# Sequence variants of a minibinder against ribosomal protein uS3c

Target, the eukaryotic small ribosomal subunit protein uS3c: MGQKIHPLGLRLGITQKHRSVWFSKFDNYPRLILEDKNIRSYIFKKYSKAHIIDVLIKRYRTTQNLETKEPIDLVEVSINTALPSKILNRKNTKESLAELKSILENICYSERLNKNLPKVEIILNVFKVEDIYSEASVLADYLIQQLEERIPFRSALKKTLNRTRFTKLKGIKIQISGRLNGAEIARTEWVRKGRVPLQTLRADIDYSYKTAKTIYGILGIKVWLFKGEKT

Starting minibinder, 78 residues: GHSRGRELIYSYTSNPELIVRLFEARFAQEFPDDPRAIREFKRQARQVLAEARRSGNYDSLYRRVSEIYDRYEERRNQ

The predicted pose of the binder on its target:
Amino acid sequence: MGQKIHPLGLRLGITQKHRSVWFSKFDNYPRLILEDKNIRSYIFKKYSKAHIIDVLIKRYRTTQNLETKEPIDLVEVSINTALPSKILNRKNTKESLAELKSILENICYSERLNKNLPKVEIILNVFKVEDIYSEASVLADYLIQQLEERIPFRSALKKTLNRTRFTKLKGIKIQISGRLNGAEIARTEWVRKGRVPLQTLRADIDYSYKTAKTIYGILGIKVWLFKGEKT
Amino acid sequence: GHSRGRELIYSYTSNPELIVRLFEARFAQEFPDDPRAIREFKRQARQVLAEARRSGNYDSLYRRVSEIYDRYEERRNQ
């Protein structure tokens, strides 16, 4: 996971989630951090095309399996995605999630078995992010996908802007830097629709910076979305 | 940062009763100072589970139990 903190991620990093991790601080905190990292890495790698915004992991105090009375650790893994169809195969939704659950539990299993720790029981949730074309990171990912498919950058920008036509955004700015269309000399191009008052502290700006990896090198992509002014 | 603008599409577990255990643990962890509310939440959540068992339909279990949790949290914050 190498992405910078974006505005949506800041909004989802609330105290409850951090508190759950902190409750385990004295006993096995480094192990839980590693487990969370491995879970997130696997999900982002497996579903790279699902435009995952966030993977939220909540951990609870050890409890008992109701049938076997064996101790278990409940772990709730919530995948917030713009494209849930890329995770949920309509023909095999239950089977594919059962496979994912098994893989994630195995990520935790060997370390826990060696130290006689409770087994992990995972509950998987898949959430669709409503209003997905109003999120800067989603628009950036959509643009990146097109650039990596070698769509000319001006056409990719137009398609990306068209995806926002039914949103309530008040302004959009998108900037691309690098060897555009494979040109030998790197340059910066941008488009703007509406207002993007970057110097106004009361402006609600959703910003994302991401990179596209093309055969000619790396393109930098910056997206600013003006959603309105704060009161 | 809240869950506005996101919709639960699917919740999967091999054992749907673990959903109730998850919320019971969460409730006790977040509101340890209110043991009467913890007992009342357990009763309501297990009633939802019993209804799901009778119908054989667990599809709404997560949503229904989370709504009970959310109503208490909202009242607490008034």

The site centered on target strand residues L124 to K128, which paired with the binder's first strand through backbone hydrogen bonds. Side chains from that binder strand reached target P84, L88 and the helix spanning T93 to K101. The binder's first helix lay against a neighboring surface that included target Y60, L66, E76 and I123, and its third helix contributed Y62.

All structures were computer models, and every effect on binding was predicted from them rather than measured. Each step was compared with the parent sequence, meaning the best design up to that point.

## Step 1: Y12H/Y62F

Binder Y12 lay against target K94, L97, A98 and K101 and shared a backbone hydrogen bond with L124, while binder Y62 hydrogen-bonded to target E76 and N125. Changing both was predicted to weaken binding severely, and the starting design was retained. The variant could not be placed reliably on the target. Poorer packing by histidine and loss of the Y62 hydroxyl were both plausible causes, which this step could not separate.

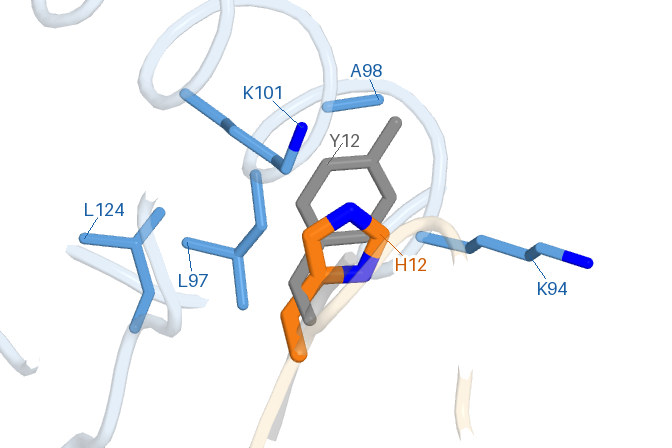
Y12H, with the old side chain in gray, the new one in orange, and target K94, L97, A98, K101 and L124 in blue. The close-ups each come from a single predicted structure, whose polar contacts are dashed; the text counts only contacts that most of the models share.

## Step 2: H2P/R4D

H2 and R4, in the binder's N-terminal loop, had no persistent contact with the target. Their replacement was predicted to strengthen binding, and the variant became the parent sequence. Neither new residue engaged the target, and binder G5 lost its backbone hydrogen bond to target E130, so the contacts did not explain the gain.

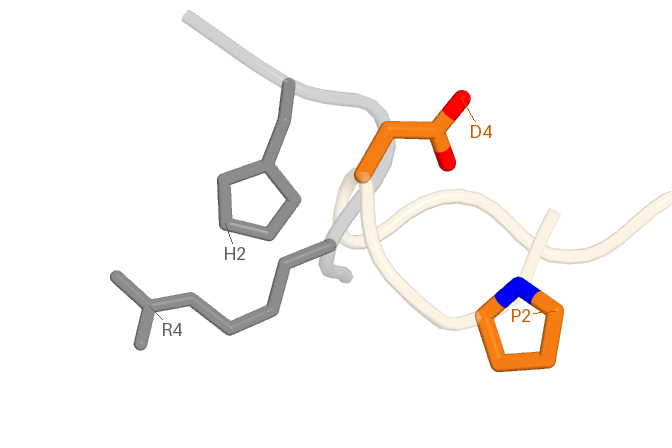
H2P and R4D, with no target residue near enough to be drawn.

## Step 3: L8G/E17L

Binder L8, in the strand, rested on target F127, and binder E17, in the first helix, on target L66. The paired change was predicted to destabilize the complex greatly and was discarded. No dependable binding geometry emerged. Glycine removes side-chain packing and makes a strand more flexible, which may have loosened the pairing, although a contribution from E17L could not be excluded.

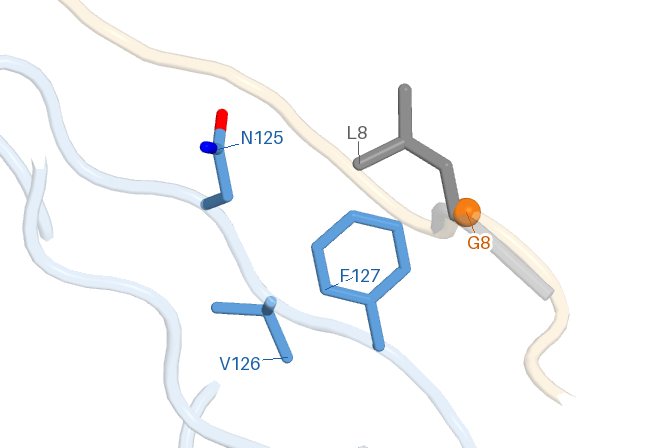
L8G beside target N125, V126 and F127.

## Step 4: D59S

D59, in a binder loop, only grazed target K94. With serine there, predicted binding was essentially unchanged, and the parent sequence was kept. S59 had no lasting target contact, and packing of binder Y10 on target K94 and binder L22 on target L74 lapsed. These contacts appeared to matter little.

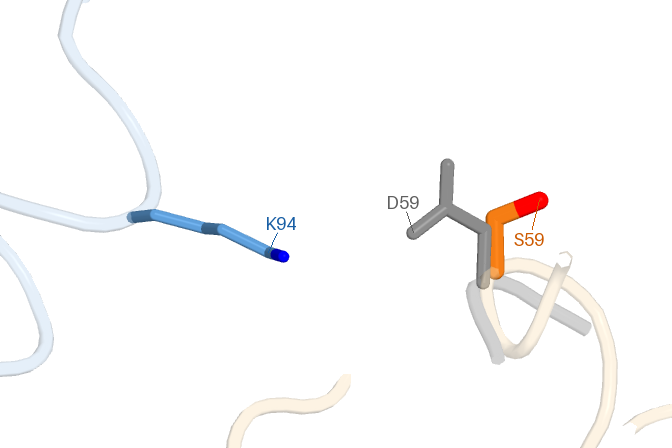
D59S near target K94.

## Step 5: Y62F

Binder Y62 both packed against and hydrogen-bonded to target E76 and N125. Removing its hydroxyl was predicted to weaken binding, so the change was dropped. F62 touched target E76 and I123 but formed no hydrogen bonds, suggesting that an aromatic ring alone did not satisfy this partly polar patch.

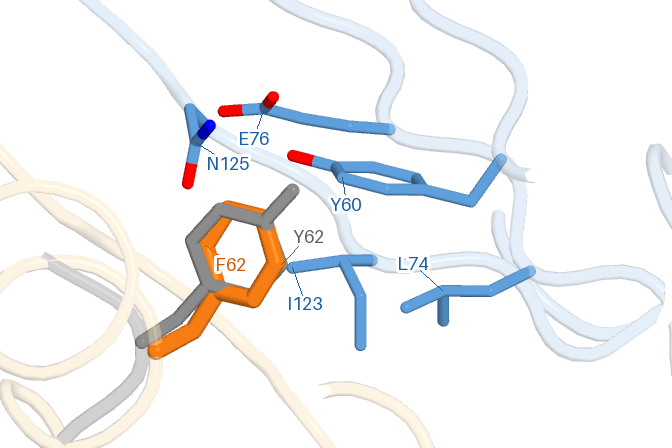
Y62F among target Y60, L74, E76, I123 and N125, with the old binder overlaid on the new pose.

## Step 6: L22V/R26V

In the binder's first helix, L22 contacted target Y60, L74, E76 and I123, while R26 hydrogen-bonded to target Y60 and formed a salt bridge with E76. Valine at both positions was predicted to destabilize the complex, and neither was kept.

The binder shifted, leaving its V22 against target T63 and L74 and its V26 against Y60, and binder Y62 lost its hydrogen bond to target N125. The shorter side chains probably could not preserve the original packing and polar links, but their individual effects were unresolved.

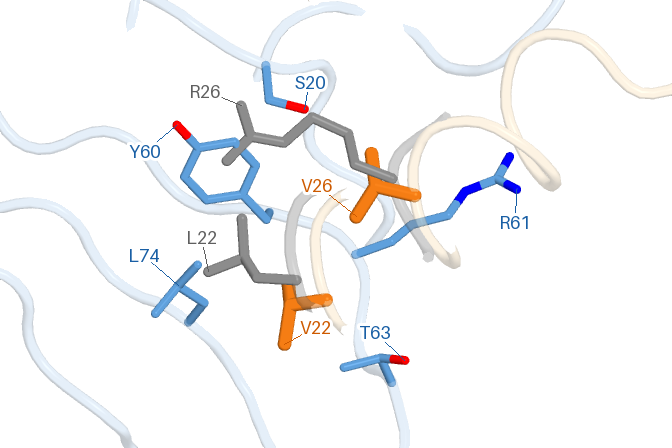
L22V and R26V near target Y60, T63 and L74, with the old binder overlaid on the new pose.

## Step 7: Y62H

Histidine replaced binder Y62, the hydrogen-bonding partner of target E76 and N125. The change was predicted to weaken binding and was not adopted. H62 made no consistent target contact. Although histidine can form hydrogen bonds, it was probably too short to reach these partners.

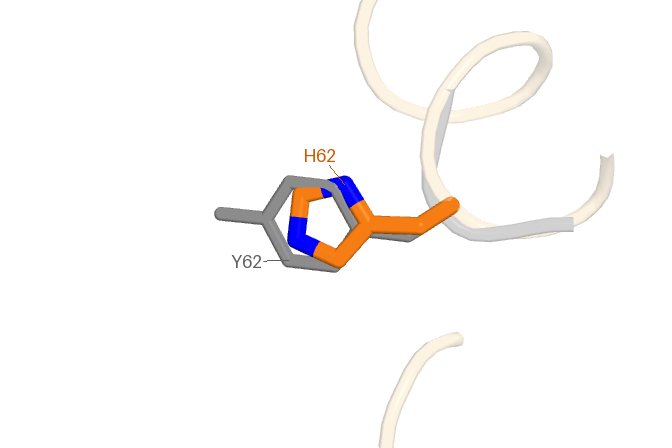
Y62H, with the old binder overlaid on the new pose and no target residue close enough to show.

## Step 8: L8N/I9D

Binder L8 touched target F127, and binder I9 sat among target P84, L88 and K128 while pairing with the backbone of V126. The two changes were predicted to destabilize the complex severely, and the parent sequence stood. Modelling gave no trustworthy arrangement of the chains. Placing a charged aspartate against proline and leucine was a likely penalty, though it was not isolated from L8N.

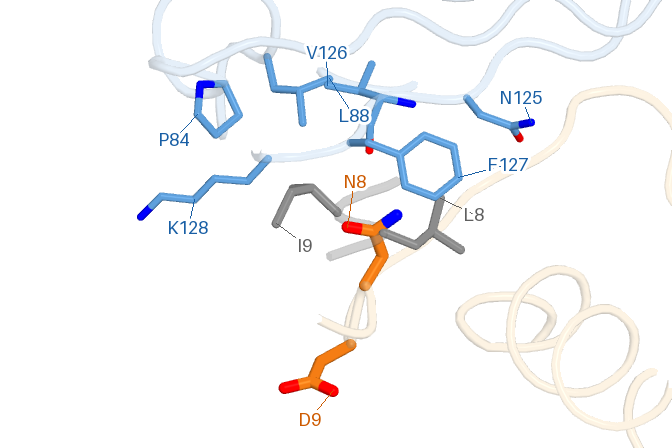
L8N and I9D near target P84, L88, V126, F127 and K128, with the variant overlaid on the earlier pose.

## Step 9: R26E

Binder R26 interacted with target Y60 and E76 but also lay near the like charge of target K58. Reversing its charge was predicted to weaken binding, and arginine was retained. E26 formed a salt bridge with target K58 and still hydrogen-bonded to Y60, but the E76 bridge and the packing on Y60 were gone. The new ion pair apparently did not repay those losses.

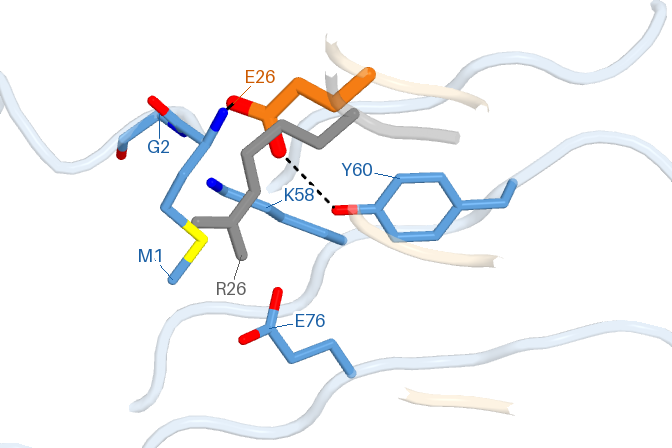
R26E near target K58, Y60 and E76.

## Step 10: Y12P

Binder Y12 packed against target L97, A98 and K101 and paired with the backbone of L124. Proline was predicted to weaken binding sharply and was rejected. The position of the bound variant was uncertain. Proline lacks a backbone NH and fits poorly in a paired strand, so it probably disrupted the pairing as well as removing the aromatic contact.

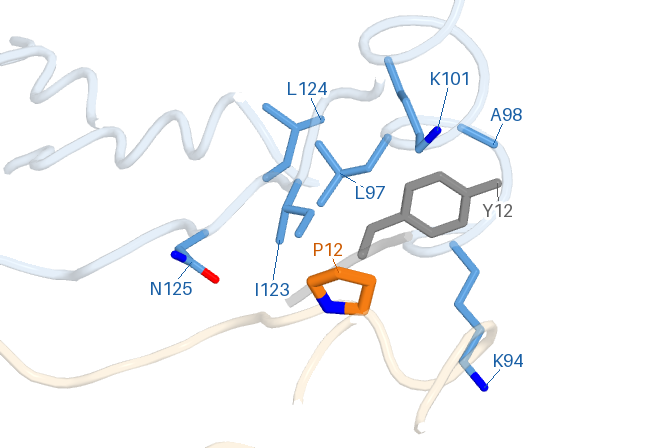
Y12P near target K94, L97, A98, K101 and L124.

## Step 11: Y62N

Asparagine took the place of binder Y62, which had engaged target E76 and N125. This change was predicted to destabilize the complex and was not carried forward. N62 had no stable contact with the target. Together with the phenylalanine and histidine variants, this suggested that the position needed both the reach and the hydroxyl of tyrosine.

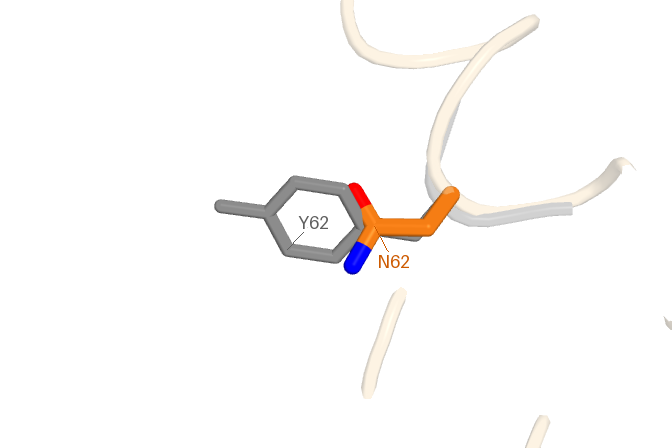
Y62N, with the old binder overlaid on the new pose and no target residue within drawing range.

## Step 12: E7V/L22M

Binder E7 paired with the backbone of target K128, with its negative charge close to target E130. Binder L22 lay against target Y60, L74, E76 and I123. Together, the changes were predicted to stabilize the complex, and both entered the parent sequence.

V7 kept the backbone bond and packed against target E130, while M22 retained the contacts with target Y60, E76 and I123. Relief of charge repulsion was a plausible explanation, but the flexible methionine may also have contributed.

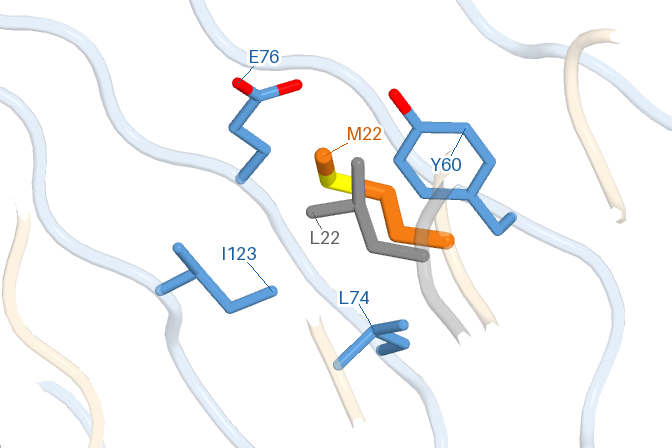
L22M among target Y60, L74, E76 and I123.

## Step 13: V7I/R21A

Binder V7 contacted target K128 and E130, while binder R21 hydrogen-bonded to target T63 and the Q64 backbone and leaned on L66. Predicted stability stayed about the same, and neither change was adopted. I7 reproduced the valine contacts, whereas A21 merely brushed target T62. The arginine's hydrogen bonds therefore seemed dispensable, unless the two changes offset each other.

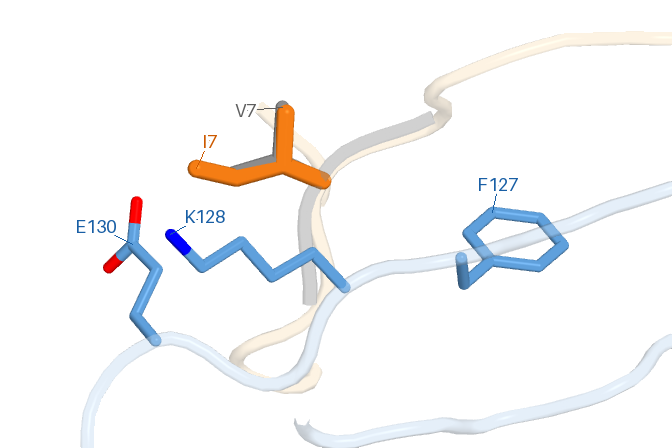
V7I beside target F127, K128 and E130.

## Step 14: L8H

In the parent sequence, binder L8 rested against target N125 and F127. Histidine was predicted to strengthen binding and was carried forward. H8 packed only on target F127, which also gained a contact with binder I9. A favorable interaction between the histidine and phenylalanine rings was possible, although the contacts did not establish the cause.

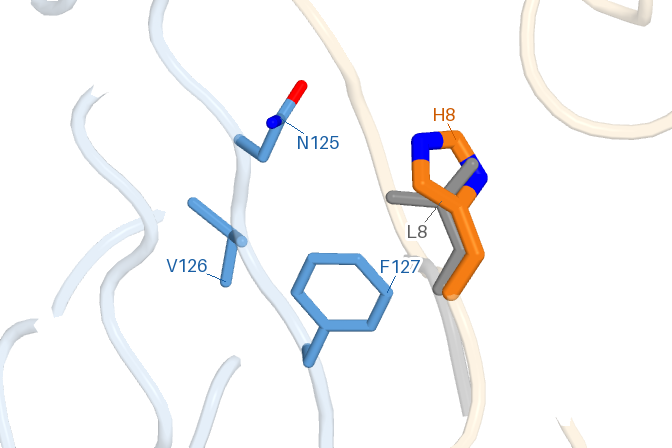
L8H beside target N125, V126 and F127.

## Step 15: Y10F/R21I

Binder Y10 touched target L88, T93 and L97 and paired with V126, while binder R21 engaged target L66 and the Q64 backbone. The changes had no appreciable effect on predicted binding, so the parent sequence remained. F10 kept the pairing and contacted target T93, K94 and L97, and I21 still met L66. The ring at binder position 10 probably mattered more than its hydroxyl.

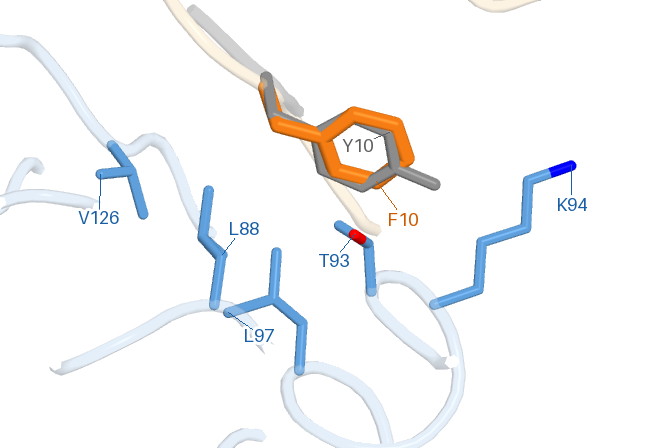
Y10F among target L88, T93, K94, L97 and V126.

## Step 16: S3I/V7F

Binder S3 had no regular target partner, and binder V7 paired with target K128 and touched E130. The complex was predicted to be about as stable as before, and the changes were set aside. I3 likewise found no partner, and F7 made the same contacts as valine, suggesting that extra bulk offered little there.

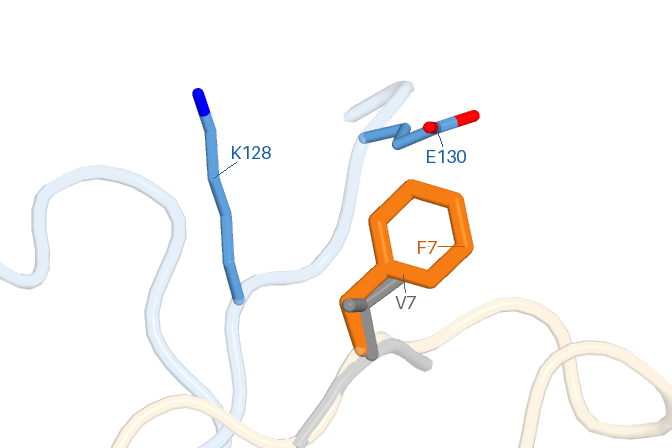
V7F beside target K128 and E130.

## Final design and what the target favors

The best design carried H2P/R4D/E7V/L8H/L22M and was predicted to bind far more strongly than the starting sequence, with a confidently modelled interface.

Final sequence: GPSDGRVHIYSYTSNPELIVRMFEARFAQEFPDDPRAIREFKRQARQVLAEARRSGNYDSLYRRVSEIYDRYEERRNQ

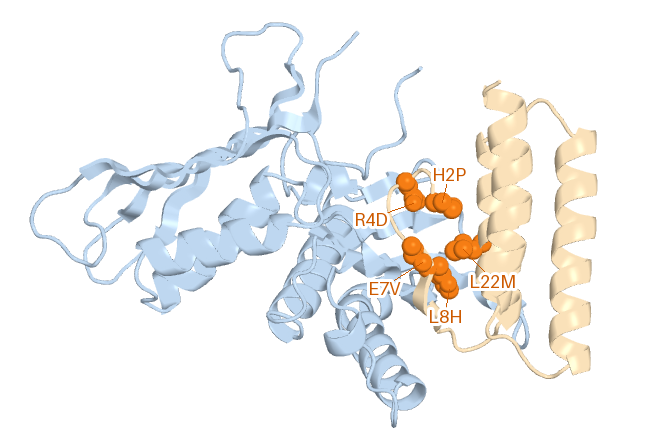
The final complex, with the target in pale blue, the binder in pale orange, and side chains that differ from the start as orange spheres.

The predictions favored an intact binder strand from positions 7 to 12, paired with target L124, V126 and K128. The better designs had an uncharged, hydrophobic residue at position 7 beside target E130, histidine at 8 against F127, isoleucine at 9 near P84 and L88, and aromatic rings at 10 and 12 against the target helix. Every severe predicted loss involved this strand, arguing against proline at 12 and, less directly because they came with other changes, glycine or asparagine at 8, aspartate at 9 and histidine at 12.

Around target Y60, E76 and I123, the models preferred methionine or leucine at binder position 22, arginine at 26 to pair with E76, and tyrosine at 62 to hydrogen-bond to it. Binder positions 3, 21 and 59 appeared tolerant. The changes to avoid in the helices were shortening 22 and 26 together, reversing the charge at 26, and giving up either the length or the hydroxyl of Y62.